The target is the bacterial protein Bacteriocin-protection, YdeI or OmpD-Associated.

Target sequence: MNEPGLEQVRAAKADGRWDNANTASELNVPEDFLAALEDNPEAKRFFDTLNKSSRYVIAHELTNAKKTVTRKKRFNKFLNMLLRGAKP

Starting binder sequence: MTIDEQIEELEDKNDEKLEEIMKEFQKVESNGGNPDDDDDVLKELQKKFEKVVKELNKEVKEVEKEDD

Backbone model:
């Protein structure tokens, strides 16, 4: 059984992200951060009210972290800010 | 100090710069309310962030070159 065989079909699907334009702006925020929000309903609720600038900050900083230690620090910082109702 | 540790330190400094930018934007919102039309705010934020991240990328490349 070969996972790479699915990858060849999904290569066309990689371009197919434009086929699912309904997720274009939400794909900026990493899935693990979104999962953490699901575990923290108050932070999730506040996150859903964020403007584009605040969402950009979260997505940008988590995506552009060079080292895992830094990403974890940013992750926890943003989650704690959202729990407090503070904008990033 | 390892290359990884040097990069982490550069990222910490970068976070300080980004935090200062975020404080500036929070200050504007406090003084004038919270503008829901944020296209101009977003563009300015992106510009400042890109400048700071561009400096970080440059510094990281210099640290990685030391390994050679």
């Amino acid at each position: 059984m070969n996972e790479p065989g699915l990858e060849q079909v999904r290569a066309a699907k990689a371009d197919g992200r434009w086929d699912n334009a309904n997720t274009a702006s939400e794909l900026n925020v990493p899935e693990d951060f979104l999962a953490a929000l699901e575990d923290n309903p108050e932070a999730k609720r506040f996150f859903d009210t964020l403007n584009k600038s605040s969402r950009y900050v979260i997505a940008h900083e988590l995506t552009n972290a060079k080292k895992t230690v830094t990403r974890k620090k940013r992750f926890n910082k943003f989650l704690n800010m959202l729990l407090r109702g503070a904008k990033p | 100090m390892t290359i990884d540790e040097q990069i982490e330190e550069l990222e910490d400094k970068n976070d300080e710069k980004l935090e200062e930018i975020m404080k500036e934007f929070q200050k504007v919102e406090s003084n004038g309310g919270n503008p829901d039309d944020d296209d101009d705010v977003l563009k300015e934020l992106q510009k400042k962030f890109e400048k700071v991240v561009k400096e970080l990328n440059k510094e990281v490349k210099e640290v990685e070159k030391e390994d050679d």

Every structure and effect described here comes from a computer prediction, and none has been measured.

## Position 46, methionine

How is predicted binding affected by changing the binder's Q to M at position 46? Very negatively. Q46, on the binder's second helix, rests against the target's Y56, and with methionine the model can no longer place the binder reliably. The polar tip of glutamine may matter, but the contacts do not explain so large a loss. The starting design remains the reference, the best design so far.

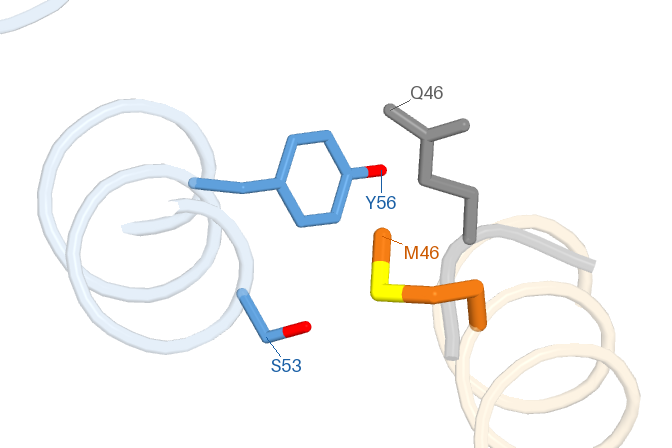
Q to M at position 46, overlaid on the earlier pose near S53 and Y56, with the old side chain gray, the new one orange and target residues blue. In every panel, a dashed line is a polar contact in that particular model; some don't hold up in repeat predictions, and the text doesn't count them.

## Position 49, methionine

Is F to M at position 49 a neutral change for predicted binding? Yes, about neutral. The binder's F49, also on the second helix, lies against the target's Y56, V57, H60 and E61. Methionine touches the same residues, suggesting that a flexible hydrophobic chain can stand in for the ring. The reference keeps F49.

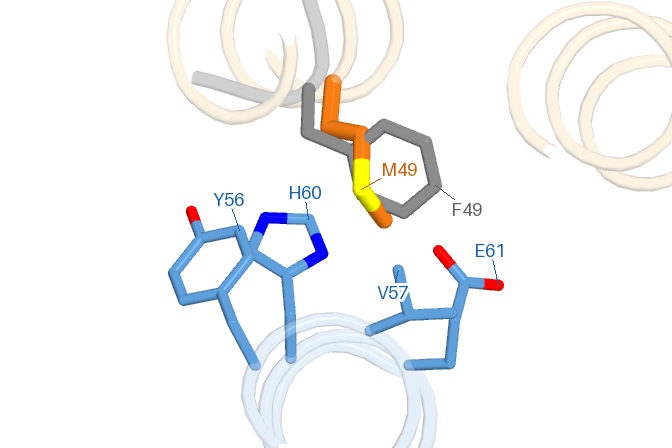
F to M at position 49, with the target's Y56, V57, H60 and E61.

## Position 49, leucine

Does F to L at position 49 make a stronger predicted binder, a weaker one, or no real difference? No real difference. The smaller leucine gives up the target's V57 and E61 but holds Y56 and H60, which may be the more important partners. F49 again stays.

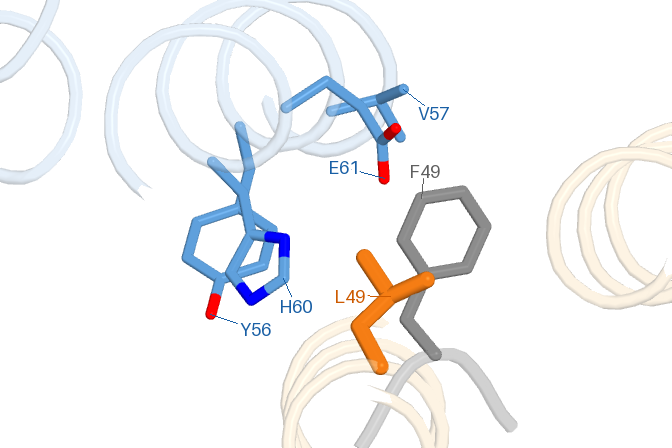
F to L at position 49, with the target's Y56, V57, H60 and E61.

## Position 22, alanine

Is the variant with M to A at position 22 a gain, a loss or neutral for predicted binding? A gain. On the binder's first helix, M22 touches the target's V57 and P88. Alanine keeps only V57, while the binder's Q26 now leans against the target's K87. Removing bulk may let this part of the helix settle more comfortably. A22 joins the reference.

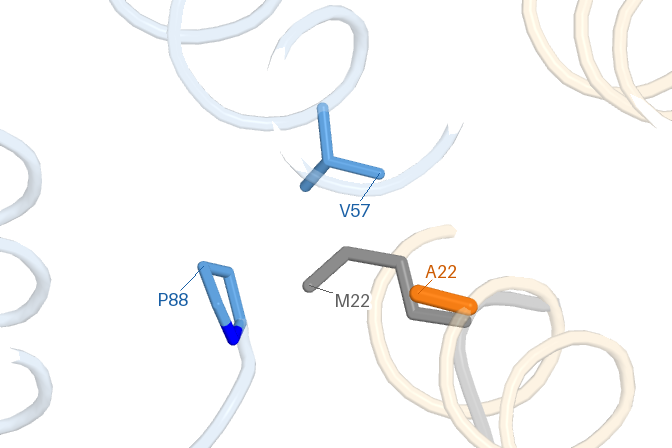
M to A at position 22, with the old binder overlaid on the new pose near the target's V57 and P88.

## Position 18, tyrosine

What does L to Y at position 18 do to predicted affinity? Affinity increases. L18, on the binder's first helix, touches only the target's E61. Tyrosine keeps that contact and also lies against the target's H60, forming a hydrogen bond with it. A ring with a hydroxyl seems well suited to this partly polar surface. Y18 is carried forward.

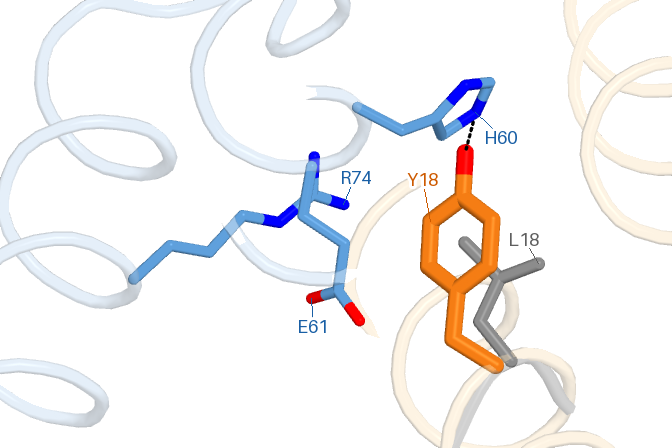
L to Y at position 18, with the target's H60, E61 and R74.

## Position 46, lysine

In the model, does Q to K at position 46 tighten or loosen the complex? Neither, to any clear degree. Lysine rests against the target's Y56 just as glutamine does. Both have a long chain with a polar end, which may be what methionine lacks here. The reference keeps Q46.

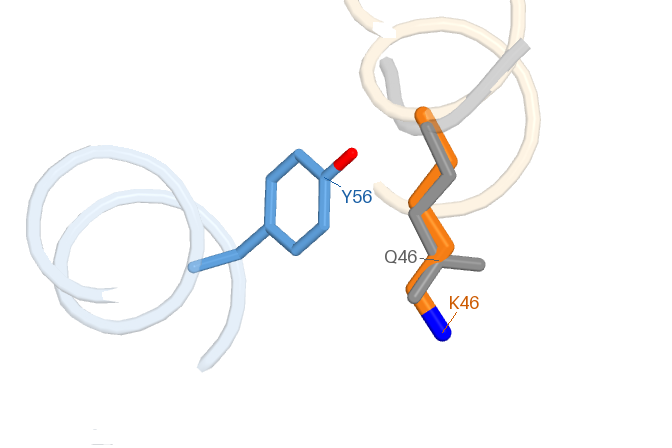
Q to K at position 46, with the target's Y56.

## Positions 7, 11 and 42

How is predicted binding affected by I to V at position 7, E to K at position 11 and L to M at position 42 together? Very negatively, with no dependable pose. In the reference, the binder's I7 touches the target's K66 and K67, and its L42 touches K52 and Y56. The binder's E11 hydrogen-bonds to the target's T70 and the backbone of K66 and K67. Reversing its charge beside those lysines is a plausible cause, though the changes cannot be separated. None is kept.

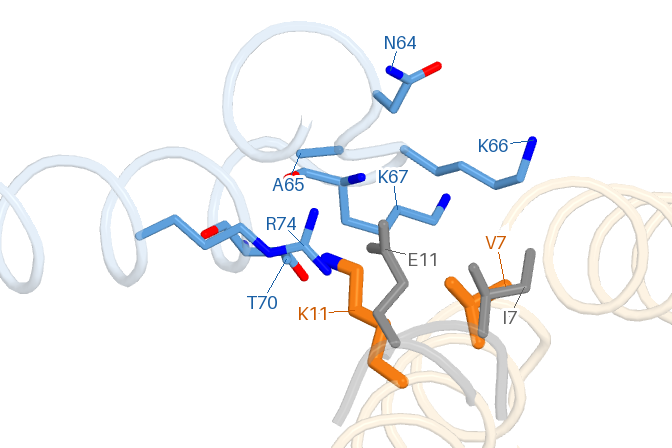
E to K at position 11 and I to V at position 7, overlaid on the earlier pose near the target's K66, K67 and T70.

## Positions 8, 29 and 57

Is combining E to K at position 8, E to F at position 29 and N to H at position 57 neutral for predicted binding? No, it is highly detrimental, and the binder's placement becomes uncertain. In the reference, the binder's E8 touches the target's K67, while its E29 and N57 hydrogen-bond to the target's N51 and K66, respectively. Phenylalanine cannot supply such a bond, and histidine has a different reach, but any of the changes could be responsible. The reference stands.

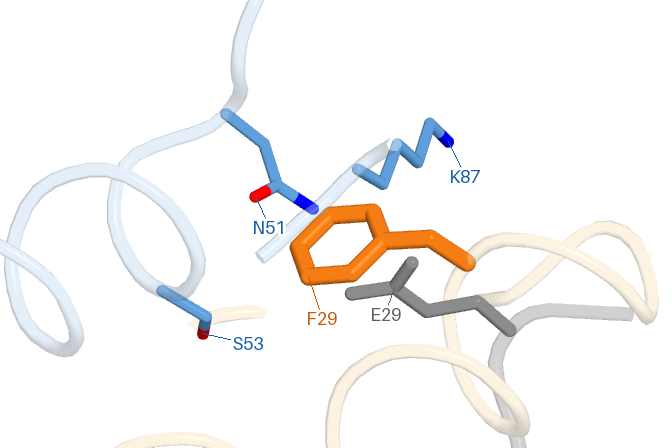
E to F at position 29, overlaid on the earlier pose near the target's N51, S53 and K87.

## Position 45, methionine

Does L to M at position 45 give a stronger predicted binder, a weaker one, or much the same? Much the same. On the binder's second helix, both hydrophobic side chains meet the target's S53 and Y56. Elsewhere, the binder's D36 gains contact with the target's N51 and K52, and its I7 slips off K66, to no net effect. L45 stays.

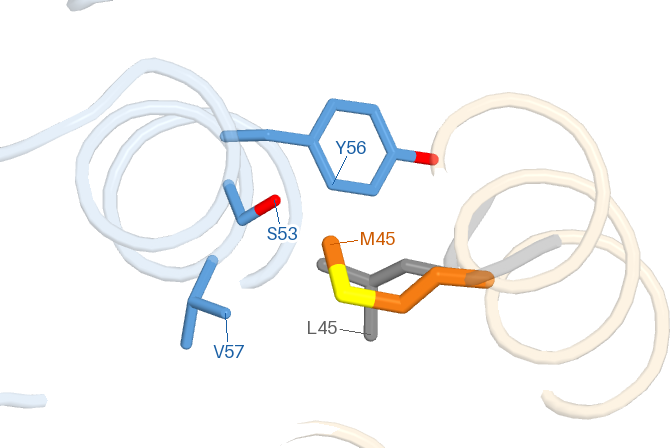
L to M at position 45, with the target's S53, Y56 and V57.

## Position 8, arginine

Would you call E to R at position 8 a predicted gain, a loss or neutral? Neutral. From the binder's first helix, arginine still touches the target's K67 and also reaches V69. Since reversing the charge is tolerated, the contact probably depends more on the side chain's carbon portion. The change is not adopted.

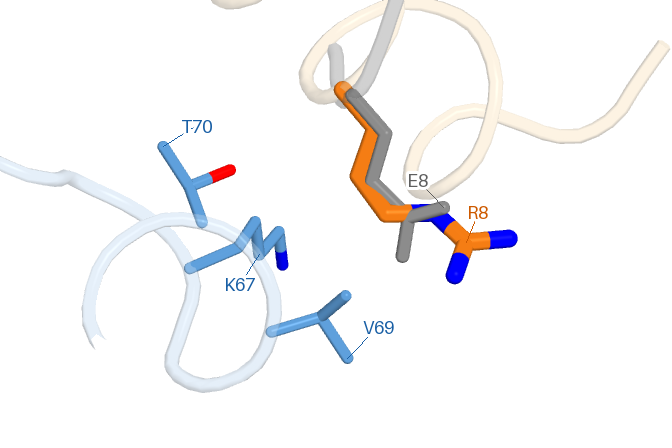
E to R at position 8, with the target's K67, V69 and T70.

## Positions 8, 18 and 49

What happens to predicted affinity with E to L at position 8, Y to R at position 18 and F to R at position 49? It falls sharply. The binder's L8 still touches the target's K67. Its R18 forms a salt bridge with the target's E61, but loses H60 and sits near the positive R74 and K77. Its R49 keeps the target's Y56 while losing V57 and H60. Abandoning H60 and adding positive charge are likely problems, although no change is tested alone. All are discarded.

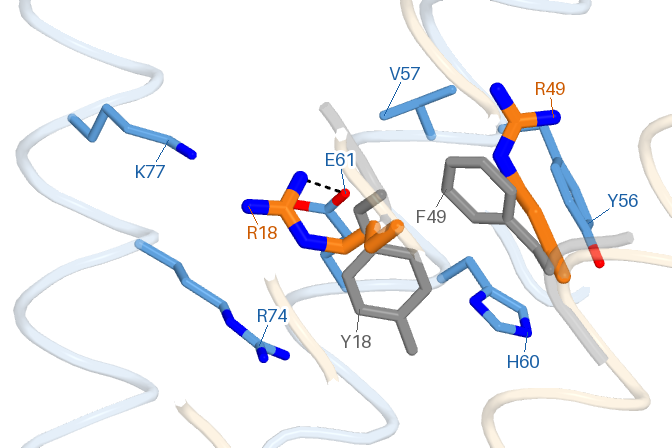
Y to R at position 18 and F to R at position 49, with the target's Y56, V57, H60, E61, R74 and K77.

## Positions 8, 11 and 12

Do E to S at position 8, E to D at position 11 and D to G at position 12 tighten or loosen the modelled complex? They loosen it greatly, leaving no trustworthy pose. The binder's D11 keeps the negative charge but may be too short for the hydrogen bonds of E11. Glycine cannot make the salt bridge from the binder's D12 to the target's K73, and tends to destabilize helices. Serine offers the target's K67 less surface. Which matters most is unresolved, and the reference stands.

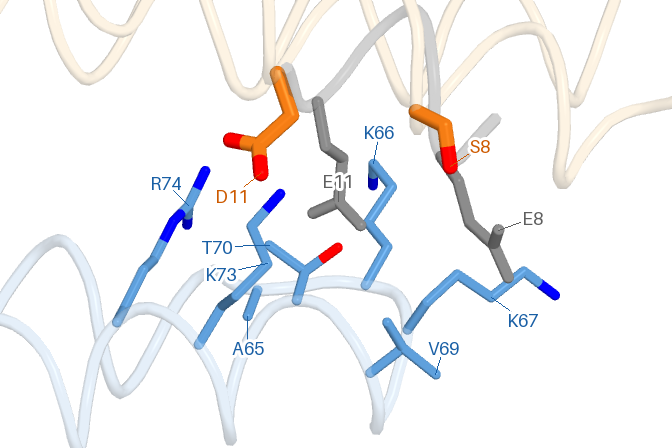
E to D at position 11 and E to S at position 8, overlaid on the earlier pose near the target's K66, K67, V69 and T70.

## Positions 15, 38 and 46

How does predicted binding respond to D to L at position 15, D to Q at position 38 and Q to T at position 46? Very poorly, and the model finds no convincing arrangement. The binder's D15 sits near the target's like-charged E61 but forms a salt bridge with R74, which leucine cannot do. The binder's D38, in a loop, only grazes the target, while its T46 may be too short to lie along the target's Y56. The loss cannot be assigned to one change, and none is kept.

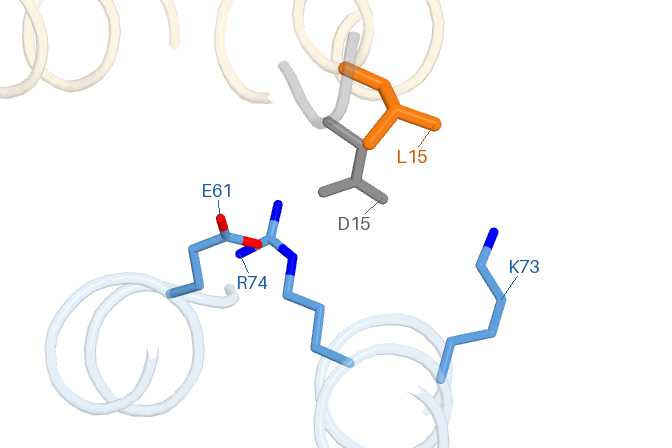
D to L at position 15, overlaid on the earlier pose near the target's E61, K73 and R74.

## Positions 8, 26 and 28

Are E to V at position 8, Q to R at position 26 and V to L at position 28, taken together, neutral for predicted binding? No, they are beneficial. The binder's V8 keeps the contact with the target's K67. At position 26, a hydrogen bond to the backbone of the target's P88 gives way to arginine resting against K87. Neither side chain at position 28 steadily touches the target. These contacts do not reveal the source of the gain. All three changes enter the reference.

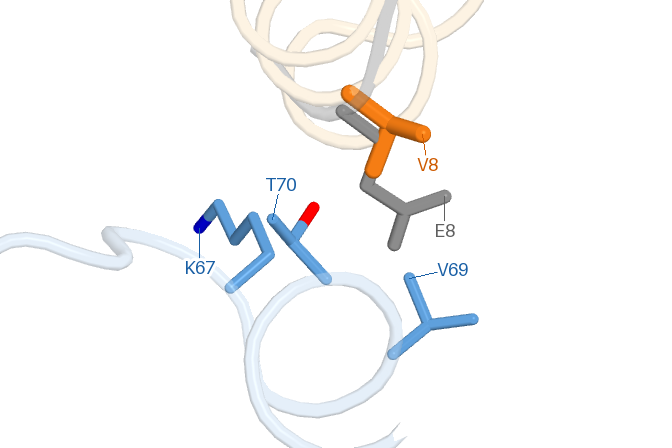
E to V at position 8, with the old binder overlaid on the new pose near the target's K67, V69 and T70.

## Position 49, isoleucine

Is the binder with I in place of F at position 49 predicted to be stronger, weaker or unchanged? Much weaker. Isoleucine touches the target's Y56 and H60, as leucine did in an earlier reference, but now the binder's Y18 loses its packing and hydrogen bond with H60. Branching close to the backbone, which F, M and L all lack, may disturb this shared site. F49 stays.

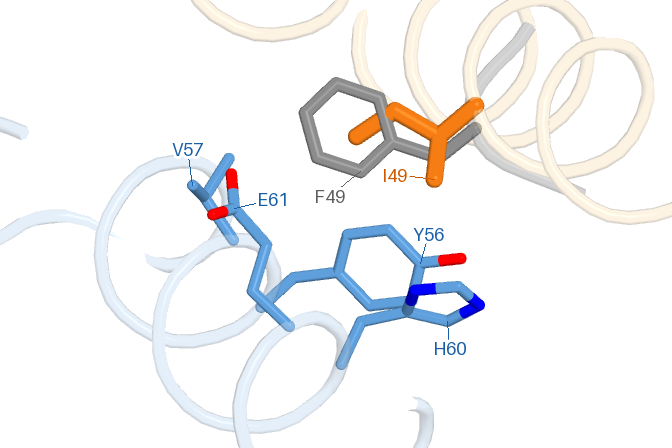
F to I at position 49, with the target's Y56, V57, H60 and E61.

## Positions 7, 39 and 42

Is the variant with I to Y at position 7, D to Q at position 39 and L to Q at position 42 a predicted gain, a loss or neutral? A large loss. The binder's Y7 keeps the target's K67 but not K66. On the second helix, Q39 loses the salt bridge that D39 makes with the target's K52, and Q42 only brushes that lysine where L42 packs against it. Either end of the interface could be responsible. The reference is unchanged.

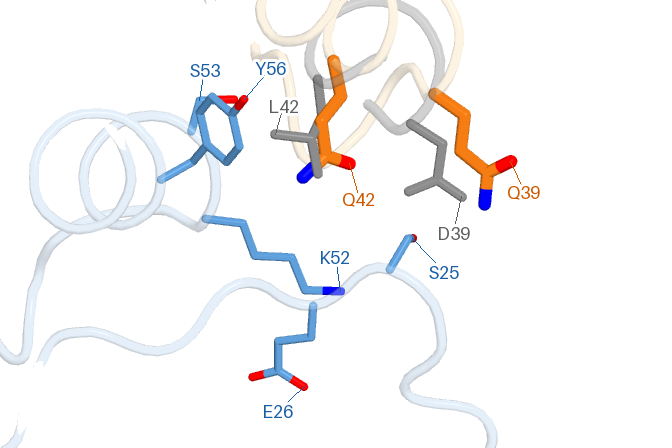
L to Q at position 42 and D to Q at position 39, with the target's K52, S53 and Y56.

## Position 45, methionine revisited

What does L to M at position 45 do to the predicted affinity of the current reference? Affinity decreases. Methionine again meets the target's S53 and Y56, but the binder's R26 loses contact with the target's K87. That contact was absent when this change was neutral, which may explain the difference. A change's effect can depend on the surrounding sequence. L45 is retained.

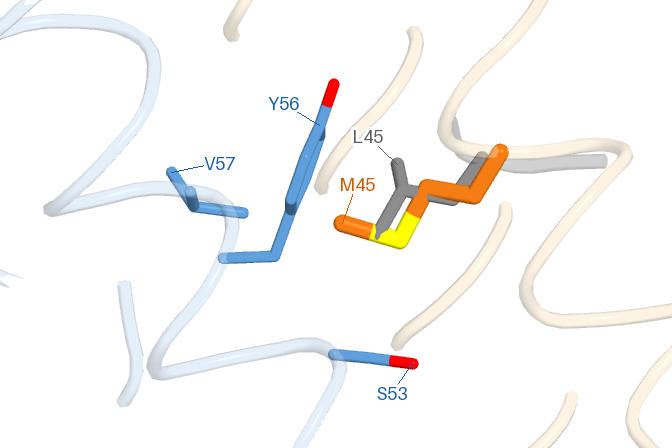
L to M at position 45, with the target's S53, Y56 and V57.

## Position 7, tyrosine

Does I to Y at position 7, on its own, tighten or loosen the modelled complex? It loosens it greatly, so this change could account for the loss seen alongside Q39 and Q42. Tyrosine again touches the target's K67 but not K66. The binder's I7 also loses K66 in some neutral variants, so that alone is an incomplete explanation, and the ring may simply fit this loop badly. I7 stays.

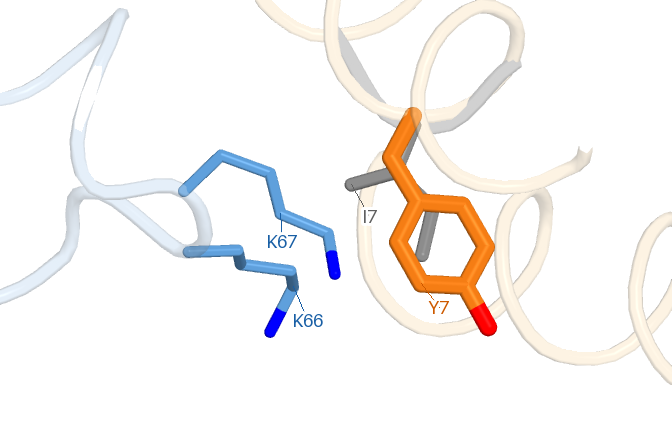
I to Y at position 7, with the target's K66 and K67.

## What the target wants

The best design carries V8, Y18, A22, R26 and L28. It is predicted to bind far better than the starting design, with a confidently modelled interface.

Final binder sequence: MTIDEQIVELEDKNDEKYEEIAKEFRKLESNGGNPDDDDDVLKELQKKFEKVVKELNKEVKEVEKEDD

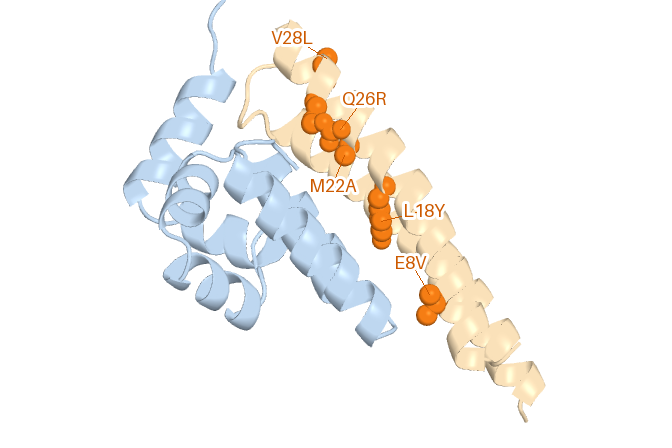
The final complex, with the target pale blue, the binder pale orange and side chains that differ from the start as orange spheres.

Around the target's Y56, V57 and H60, the predictions favor tyrosine at binder position 18, a small residue at 22, leucine at 45 and a long, polar-ended chain such as Q or K at 46. Position 49 suits F, with M and L tolerated in the starting design.

At the target's K66 and K67 loop, they favor isoleucine at binder position 7, while position 8 is more permissive. The binder's acidic E11, D12, D15, E29 and D39 face a largely positive surface and look worth keeping, as do L42 and N57, though all were altered only in combinations.

The predictions argue against tyrosine at binder position 7, methionine at 46, isoleucine at 49 and, in the final sequence, methionine at 45. More tentatively, they also discourage arginine at 18 and 49.